# Nanobody edits against a NisI/SpaI family immunity protein

The target was a NisI/SpaI family lantibiotic immunity lipoprotein from Bacillaceae.

Target sequence: MKIDRKLPKYELNKDNLQEIYYQGRTYMIQASKVDRHQLNKPIGKVAETITIDEHHQILSKKELRKIEVIPDQTDEKRTHLNFGWVYSIKDVNPDEEVAVTVNHQFLIAKRK

Starting nanobody, numbered sequentially along the chain: EVQLVESGGGLVQAGGSLRLSCVASGISLSSNFMAWYRQPPGNERDWVATISRDGTEYADSVKGRFTVSRDNAKNTLYLQMNSLEPEDTATYYCWDFYYDIWGQGTLVTVSS

Folding the sequences together gives this model.
Amino acid sequence: MKIDRKLPKYELNKDNLQEIYYQGRTYMIQASKVDRHQLNKPIGKVAETITIDEHHQILSKKELRKIEVIPDQTDEKRTHLNFGWVYSIKDVNPDEEVAVTVNHQFLIAKRK
Amino acid sequence: EVQLVESGGGLVQAGGSLRLSCVASGISLSSNFMAWYRQPPGNERDWVATISRDGTEYADSVKGRFTVSRDNAKNTLYLQMNSLEPEDTATYYCWDFYYDIWGQGTLVTVSS
Repeated sequence: MKIDRKLPKYELNKDNLQEIYYQGRTYMIQASKVDRHQLNKPIGKVAETITIDEHHQILSKKELRKIEVIPDQTDEKRTHLNFGWVYSIKDVNPDEEVAVTVNHQFLIAKRK
Repeated sequence: EVQLVESGGGLVQAGGSLRLSCVASGISLSSNFMAWYRQPPGNERDWVATISRDGTEYADSVKGRFTVSRDNAKNTLYLQMNSLEPEDTATYYCWDFYYDIWGQGTLVTVSS
């Protein structure tokens, strides 16, 4: 709780979900993954949930609220990208590379 | 039914060229973050190339020989492979970040 409350926010680019920003640094999320045992403690958080429909349209919070009240007569297909914590990687400079939690996977994010 | 299907693999002589295709169904490729990977026989799956809204990236081992591109009208991702070498022999997979799905792969065999 104490650690989580004060962790710095890495900002997600809503127009390009591969990009996160922190203190003038841009990191690009890669396809490469890391194992949990390669991670140190969390150093930050993205803390965003992005809902995407089958046409790659990102749904706003207002659109999501409307869906909750509409009677379900059709099978709607959506996916959620949950961006969580940012970790430093053992023996890696966090100014150059970090790991980002996306849907319970740890993806490398490299400095641009 | 969200699906990625790779094709275009086959047997080719060293120095030859192949173009791989990855056709998506049930999702749109526009603005997607996608990647090509390959799994050489008896080895782990290795990253090859990435395409996103901000451009393309390549593993050092394929730079200058491989080109990733997409055709949004055909909902298809391509990997153009030139100057093929025996070490390029692998099963090639495409991957979509937003939906976290893989294709079933297409085998490329490069004979010396």

Every structure and effect described here came from computational prediction, and none was measured.

## CDR1 and CDR2 against the target's loops

The first mutant had alanine in place of Asn32, a CDR1 residue that lay against target His56 and hydrogen-bonded to it. This sequence was predicted to bind about as tightly as its parent, meaning the best design so far, and was not kept. Ala32 still touched the histidine, and new hydrogen bonds from binder Ser28 and Tyr99 may have offset the lost one.

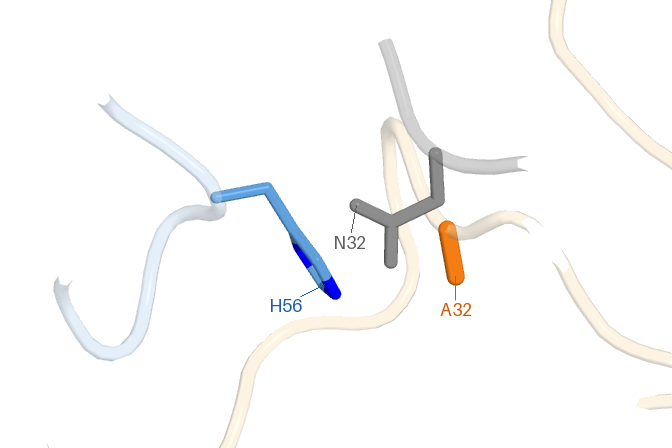
Alanine (orange) in place of binder Asn32 (gray), with target His56 (blue). Each close-up shows one of several predicted models, with close polar atoms joined by dashes; the description keeps to bonds found in a majority of the models.

The next had tryptophan in place of Asp54 in CDR2. The aspartate hydrogen-bonded to target Asn16, touched target Met28 and sat near the like charge of target Glu19. Predicted affinity was compromised, and the edit was dropped. The mutant could not be placed reliably on the target, perhaps because the large indole ring lacked room.

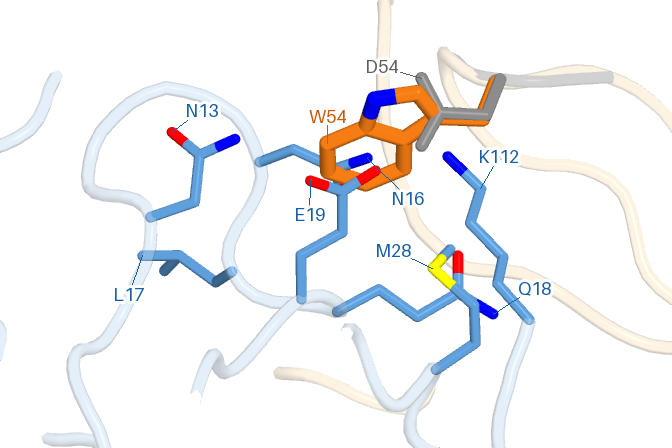
Tryptophan in place of binder Asp54, overlaid on the parent's pose, with target Asn16, Glu19 and Met28.

Asparagine was then put in place of Phe33, whose CDR1 ring rested on target Gln18, Ile29 and Gln30. In predicted binding, the advantage went to the mutant, which became the parent. Asn33 hydrogen-bonded to target Asn16 and Gln18. The pose shifted, bringing framework Tyr37 and Trp47 onto target Gln30 while CDR2 lost hydrogen bonds. An amide both donates and accepts hydrogen bonds, so it probably suited this polar patch better than a nonpolar ring.

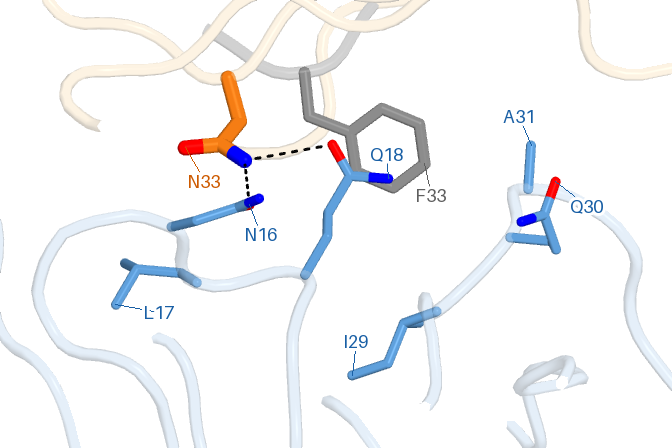
Asparagine in place of binder Phe33, with target Asn16, Gln18, Ile29 and Gln30.

## CDR3 and CDR1 around target His56 and Gln18

One mutant combined tyrosine in place of Leu29, which had no steady target contact, with glutamate in place of Tyr99, a CDR3 residue that now touched and hydrogen-bonded to target His56. It was predicted to perform worse than the parent and was set aside. Tyr29 found no lasting partner, while Glu99 left the histidine for a salt bridge with target Lys77 and a hydrogen bond to target Thr79. That exchange may have been unfavorable, but the two edits were not separated.

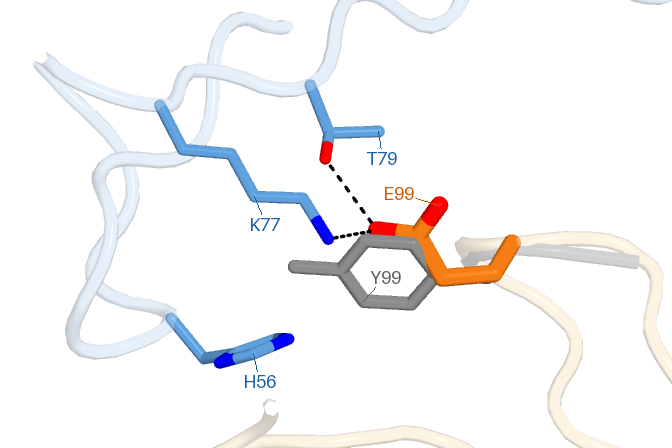
Glutamate in place of binder Tyr99, with target His56, Lys77 and Thr79.

Arginine in place of Tyr99 altered the same contact with target His56. This sequence was predicted to bind far more tightly and became the parent. Arg99 kept a hydrogen bond to the histidine, whose backbone partner on the binder changed from Ser28 to Ser30. A long, flexible donor may have let the loops settle better, although the contacts did not fully explain so large a gain.

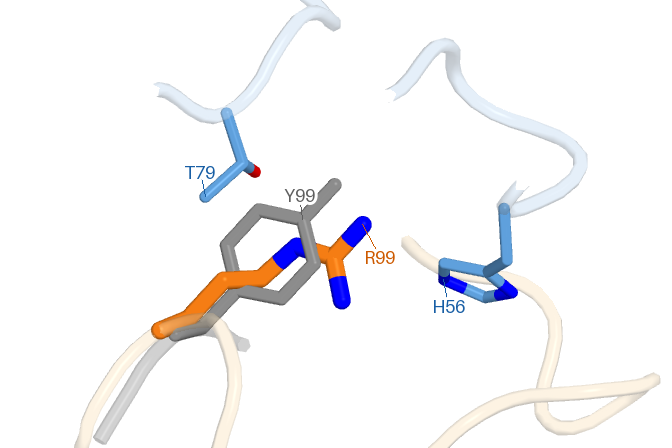
Arginine in place of binder Tyr99, with target His56 and Thr79.

Next came tyrosine in place of Asn33, the hydrogen-bond partner of target Asn16 and Gln18. Predicted affinity was severely compromised, so the asparagine stayed. Tyr33 leaned on target Asn16 but made neither bond. Its hydroxyl, at the far end of a bulky ring, apparently could not stand in for a compact amide.

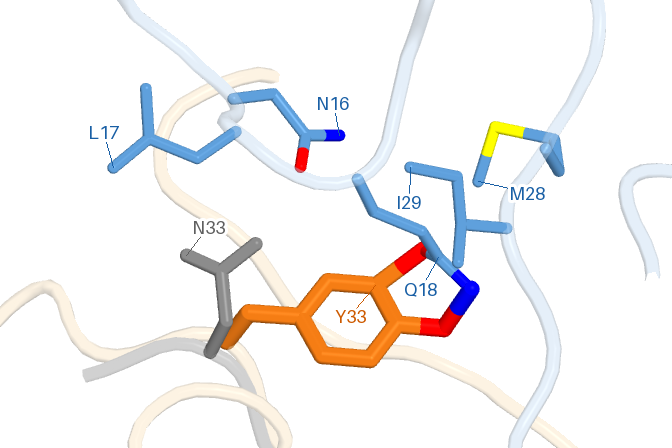
Tyrosine in place of binder Asn33, with target Asn16 and Gln18.

## The aromatic pair in CDR3

Arginine was tried in place of Tyr98, which nestled against target Leu17, Ile52, His56 and Leu81. The predicted advantage lay with the parent by a wide margin. No dependable pose emerged for the mutant. This largely hydrophobic patch probably offered little to repay the cost of stripping water from a charged group.

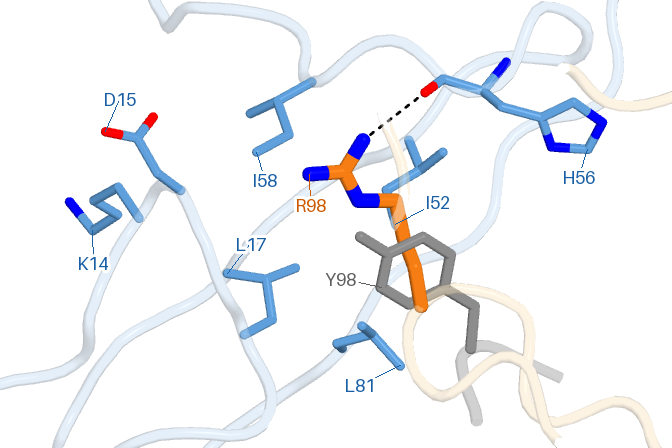
Arginine in place of binder Tyr98, with target Leu17, Ile52, His56 and Leu81.

The neighboring edit was tyrosine in place of Phe97, which contacted target Leu17, Gln18 and Phe83. The mutant was predicted to perform far worse than the parent and was discarded. Its placement was uncertain, but since only a hydroxyl had been added, the site likely lacked the space or a hydrogen-bond partner for it.

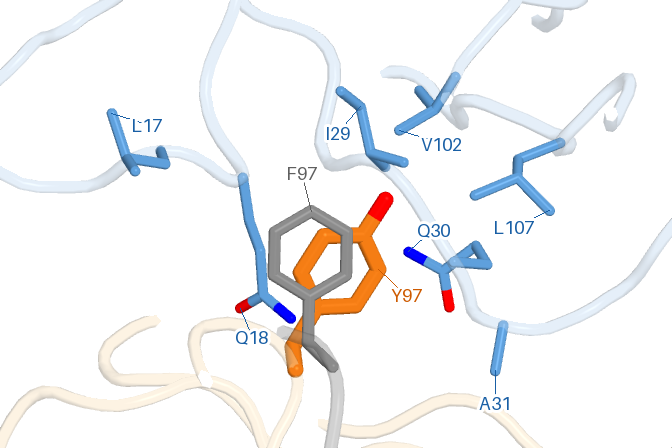
Tyrosine in place of binder Phe97, with target Leu17, Gln18, Val102 and Leu107.

## Beside the target's His56 loop

Phenylalanine went in place of Ser31, a CDR1 residue that only grazed target His55, His56 and Gln57. This sequence was predicted to bind more loosely and was not kept. The ring engaged that loop no better, and binder Tyr98 lost contact with target Leu81. The added bulk may have disturbed packing nearby.

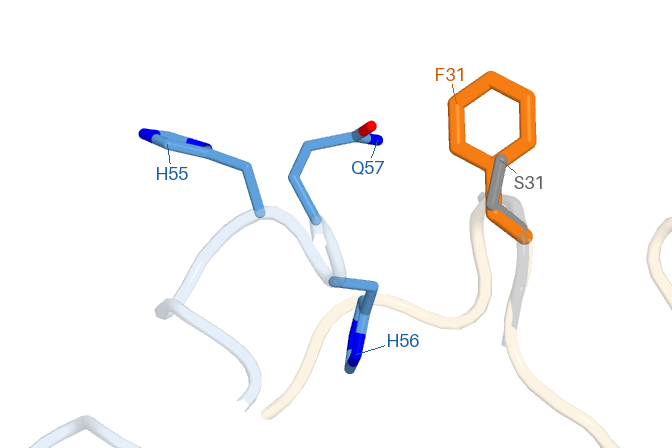
Phenylalanine in place of binder Ser31, with target His55, His56 and Gln57.

Another mutant carried lysine in place of Arg99, which hydrogen-bonded to target His56. Computed affinity was compromised, and arginine was retained. Lys99 bonded to target Thr79 instead, as glutamate had. Positive charge alone therefore seemed insufficient, and the reach and shape of arginine's guanidinium group probably mattered.

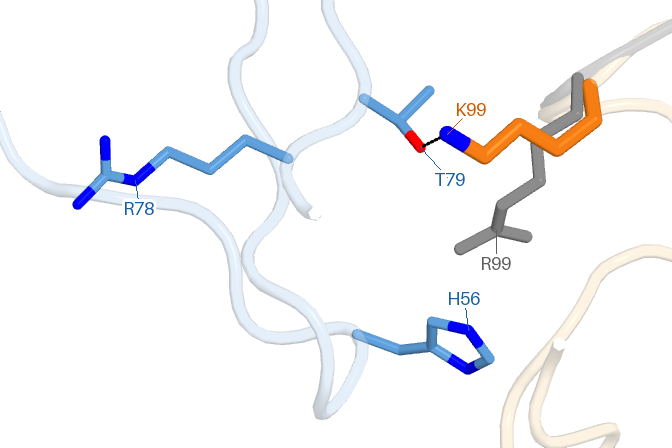
Lysine in place of binder Arg99, with target His56 and Thr79.

## Along the target's Asn16 loop

Phenylalanine in place of Asn33 was paired with glycine in place of Asp54. The asparagine bonded to target Asn16 and Gln18, and the aspartate touched target Asn16 close to target Glu19. Predicted binding strongly favored the parent. Phe33 rested on target Gln18 without the hydrogen bonds, Gly54 made a backbone-to-backbone bond with target Asp15, and binder Ser30, Trp47 and Phe97 lost contacts. The missing amide was a plausible cause, though this mutant alone could not apportion the loss.

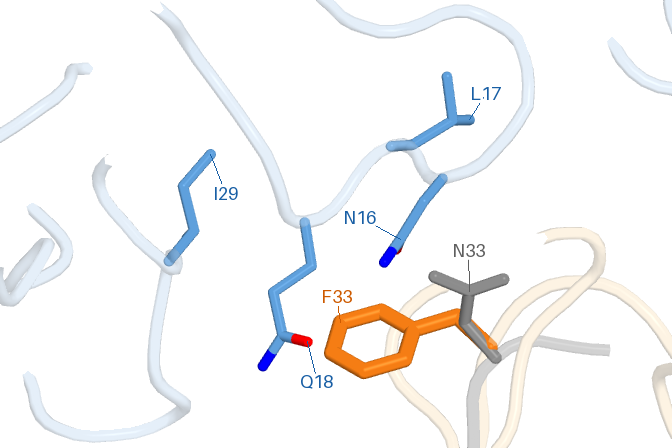
Phenylalanine in place of binder Asn33 in the double mutant, with target Asn16 and Gln18.

Leucine in place of Asp54 changed the residue touching target Asn16 and removed the negative charge near target Glu19. The mutant was predicted to perform on par with the parent, which was kept. Leu54 lay against target Asp15 and Asn16. The acid thus seemed neither essential nor a serious liability, and a medium-sized nonpolar group was tolerated where tryptophan, in an earlier parent, had not been.

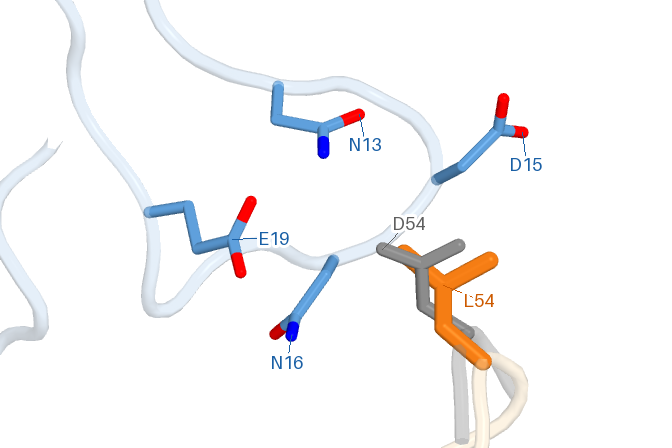
Leucine in place of binder Asp54, with target Asp15, Asn16 and Glu19.

Phenylalanine in place of Asn33 was then tried alone, opposite target Asn16 and Gln18. This sequence was predicted to bind far more loosely and was rejected. It gave no trustworthy pose, and the edit appeared sufficient to explain the double mutant's decline. Both rings tried here had fared worse than asparagine, consistent with a need for its hydrogen bonds.

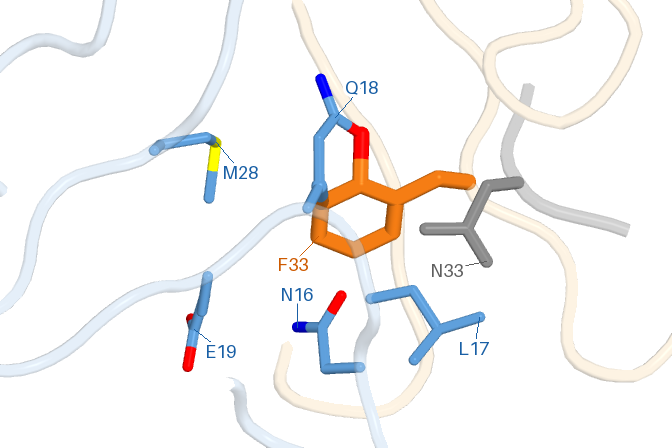
Phenylalanine in place of binder Asn33, with target Asn16, Leu17 and Gln18.

## The CDR1 backbone and the base of CDR3

Proline was put in place of Ser30, whose backbone hydrogen-bonded to target His56. Modelled affinity was compromised, so serine stayed. Pro30 touched the histidine without that bond, and binder Trp47 and Tyr98 lost hydrophobic contacts. Proline lacks a backbone NH and restricts loop shape, either of which could have accounted for this.

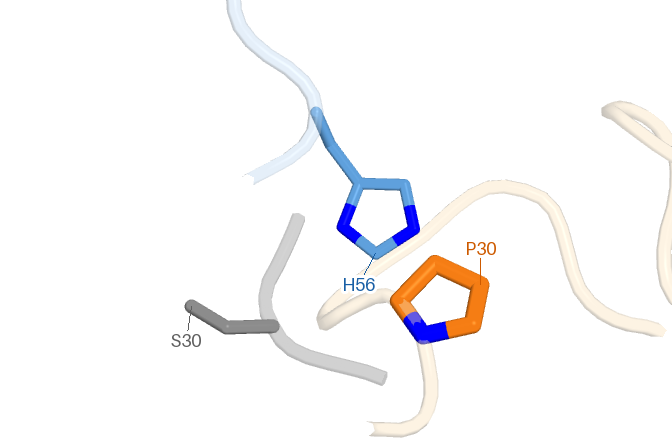
Proline in place of binder Ser30, with the parent overlaid on the mutant's pose beside target His56.

Tyrosine in place of Trp95 changed the CDR3 ring that covered target Gln30 and Ala31. The parent held a large advantage in predicted binding. The mutant's position on the target was unresolved, but the smaller ring may have failed to fill the space occupied by the indole.

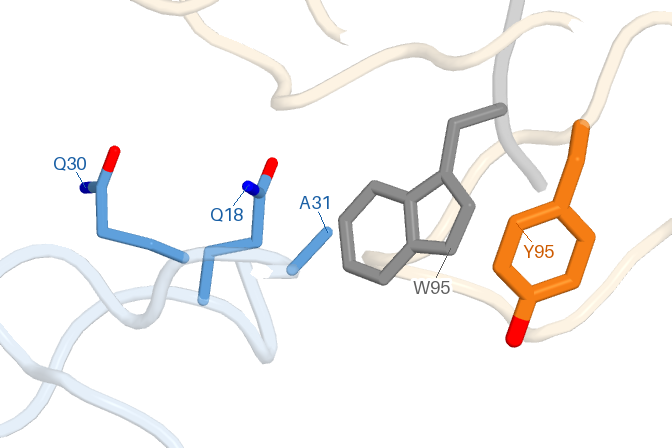
Tyrosine in place of binder Trp95, with target Gln18, Gln30 and Ala31.

## Small side chains in CDR1 and CDR2

Alanine in place of Asn32 returned, together with asparagine in place of Thr50. Binder Asn32 lay against target His56, while Thr50 in CDR2 scarcely reached target Gln18 and Met28. The mutant was predicted to perform better than the parent, and both edits were carried forward. Ala32 preserved its contact, and Asn50 hydrogen-bonded to target Gln18 and settled against target Met28. Since the alanine alone had been neutral, Asn50 was the likelier source of the gain, although that earlier test used a different parent.

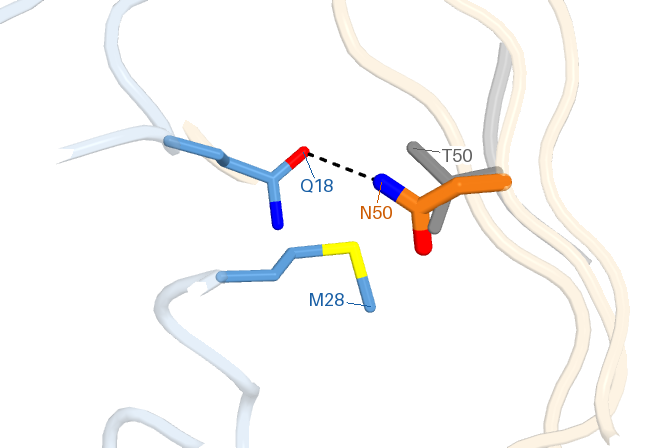
Asparagine in place of binder Thr50, with target Gln18 and Met28.

Threonine was tried in place of Ser52, which only brushed target Asn16. Predicted tightness was essentially unchanged, and the edit was not adopted. Thr52 made glancing contact with target Asn16 and Gln18, so its extra methyl group apparently added little.

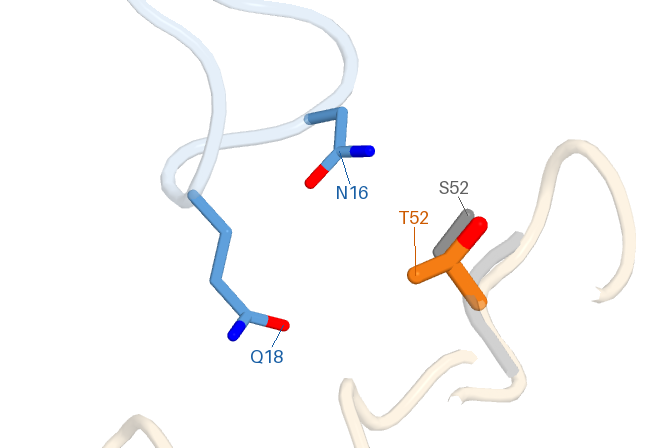
Threonine in place of binder Ser52, with target Asn16 and Gln18.

Valine went in place of Ser31, which lightly touched target His56. Predicted affinity was about unaltered, and the parent stood. Val31 merely skimmed target His55 and His56. This peripheral position seemed to accept a small side chain more readily than a phenyl ring.

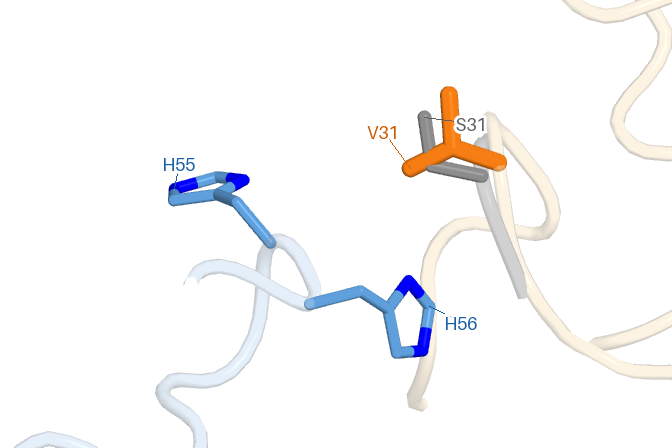
Valine in place of binder Ser31, with target His55 and His56.

## The whole interface

The best design carried Ala32, Asn33, Asn50 and Arg99. Its interface was modelled with confidence, and it was predicted to bind far better than the starting nanobody.

Its sequence: EVQLVESGGGLVQAGGSLRLSCVASGISLSSANMAWYRQPPGNERDWVANISRDGTEYADSVKGRFTVSRDNAKNTLYLQMNSLEPEDTATYYCWDFYRDIWGQGTLVTVSS

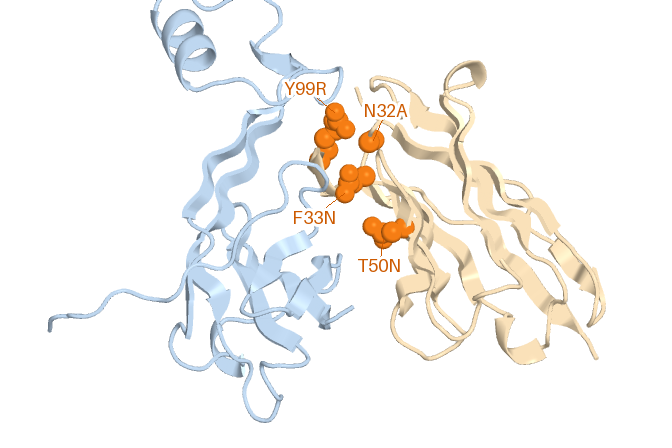
The final complex, with the target pale blue, the binder pale orange and the side chains that differ from the start as orange spheres.

The predictions favored an aromatic core in CDR3: Trp95 over target Gln30 and Ala31, Phe97 against target Leu17, Gln18 and Phe83, and Tyr98 among target Leu17, Ile52, His56 and Leu81. Around it they favored well-placed hydrogen bonds. Compact amides at binder positions 33 and 50 met target Gln18, with Asn33 also reaching target Asn16, while Arg99 and the Ser30 backbone held target His56. Framework Tyr37, Trp47 and Trp102 added packing, and binder Glu57 and Asp100 formed salt bridges with target Lys112 and Lys33, respectively, though none of these was edited.

Modest changes at binder positions 31, 32, 52 and 54 were tolerated. The predictions disfavored aromatic rings at 31, 33 and 54, proline at 30, arginine at 98, and even the seemingly conservative choices of tyrosine at 95 or 97 and lysine at 99.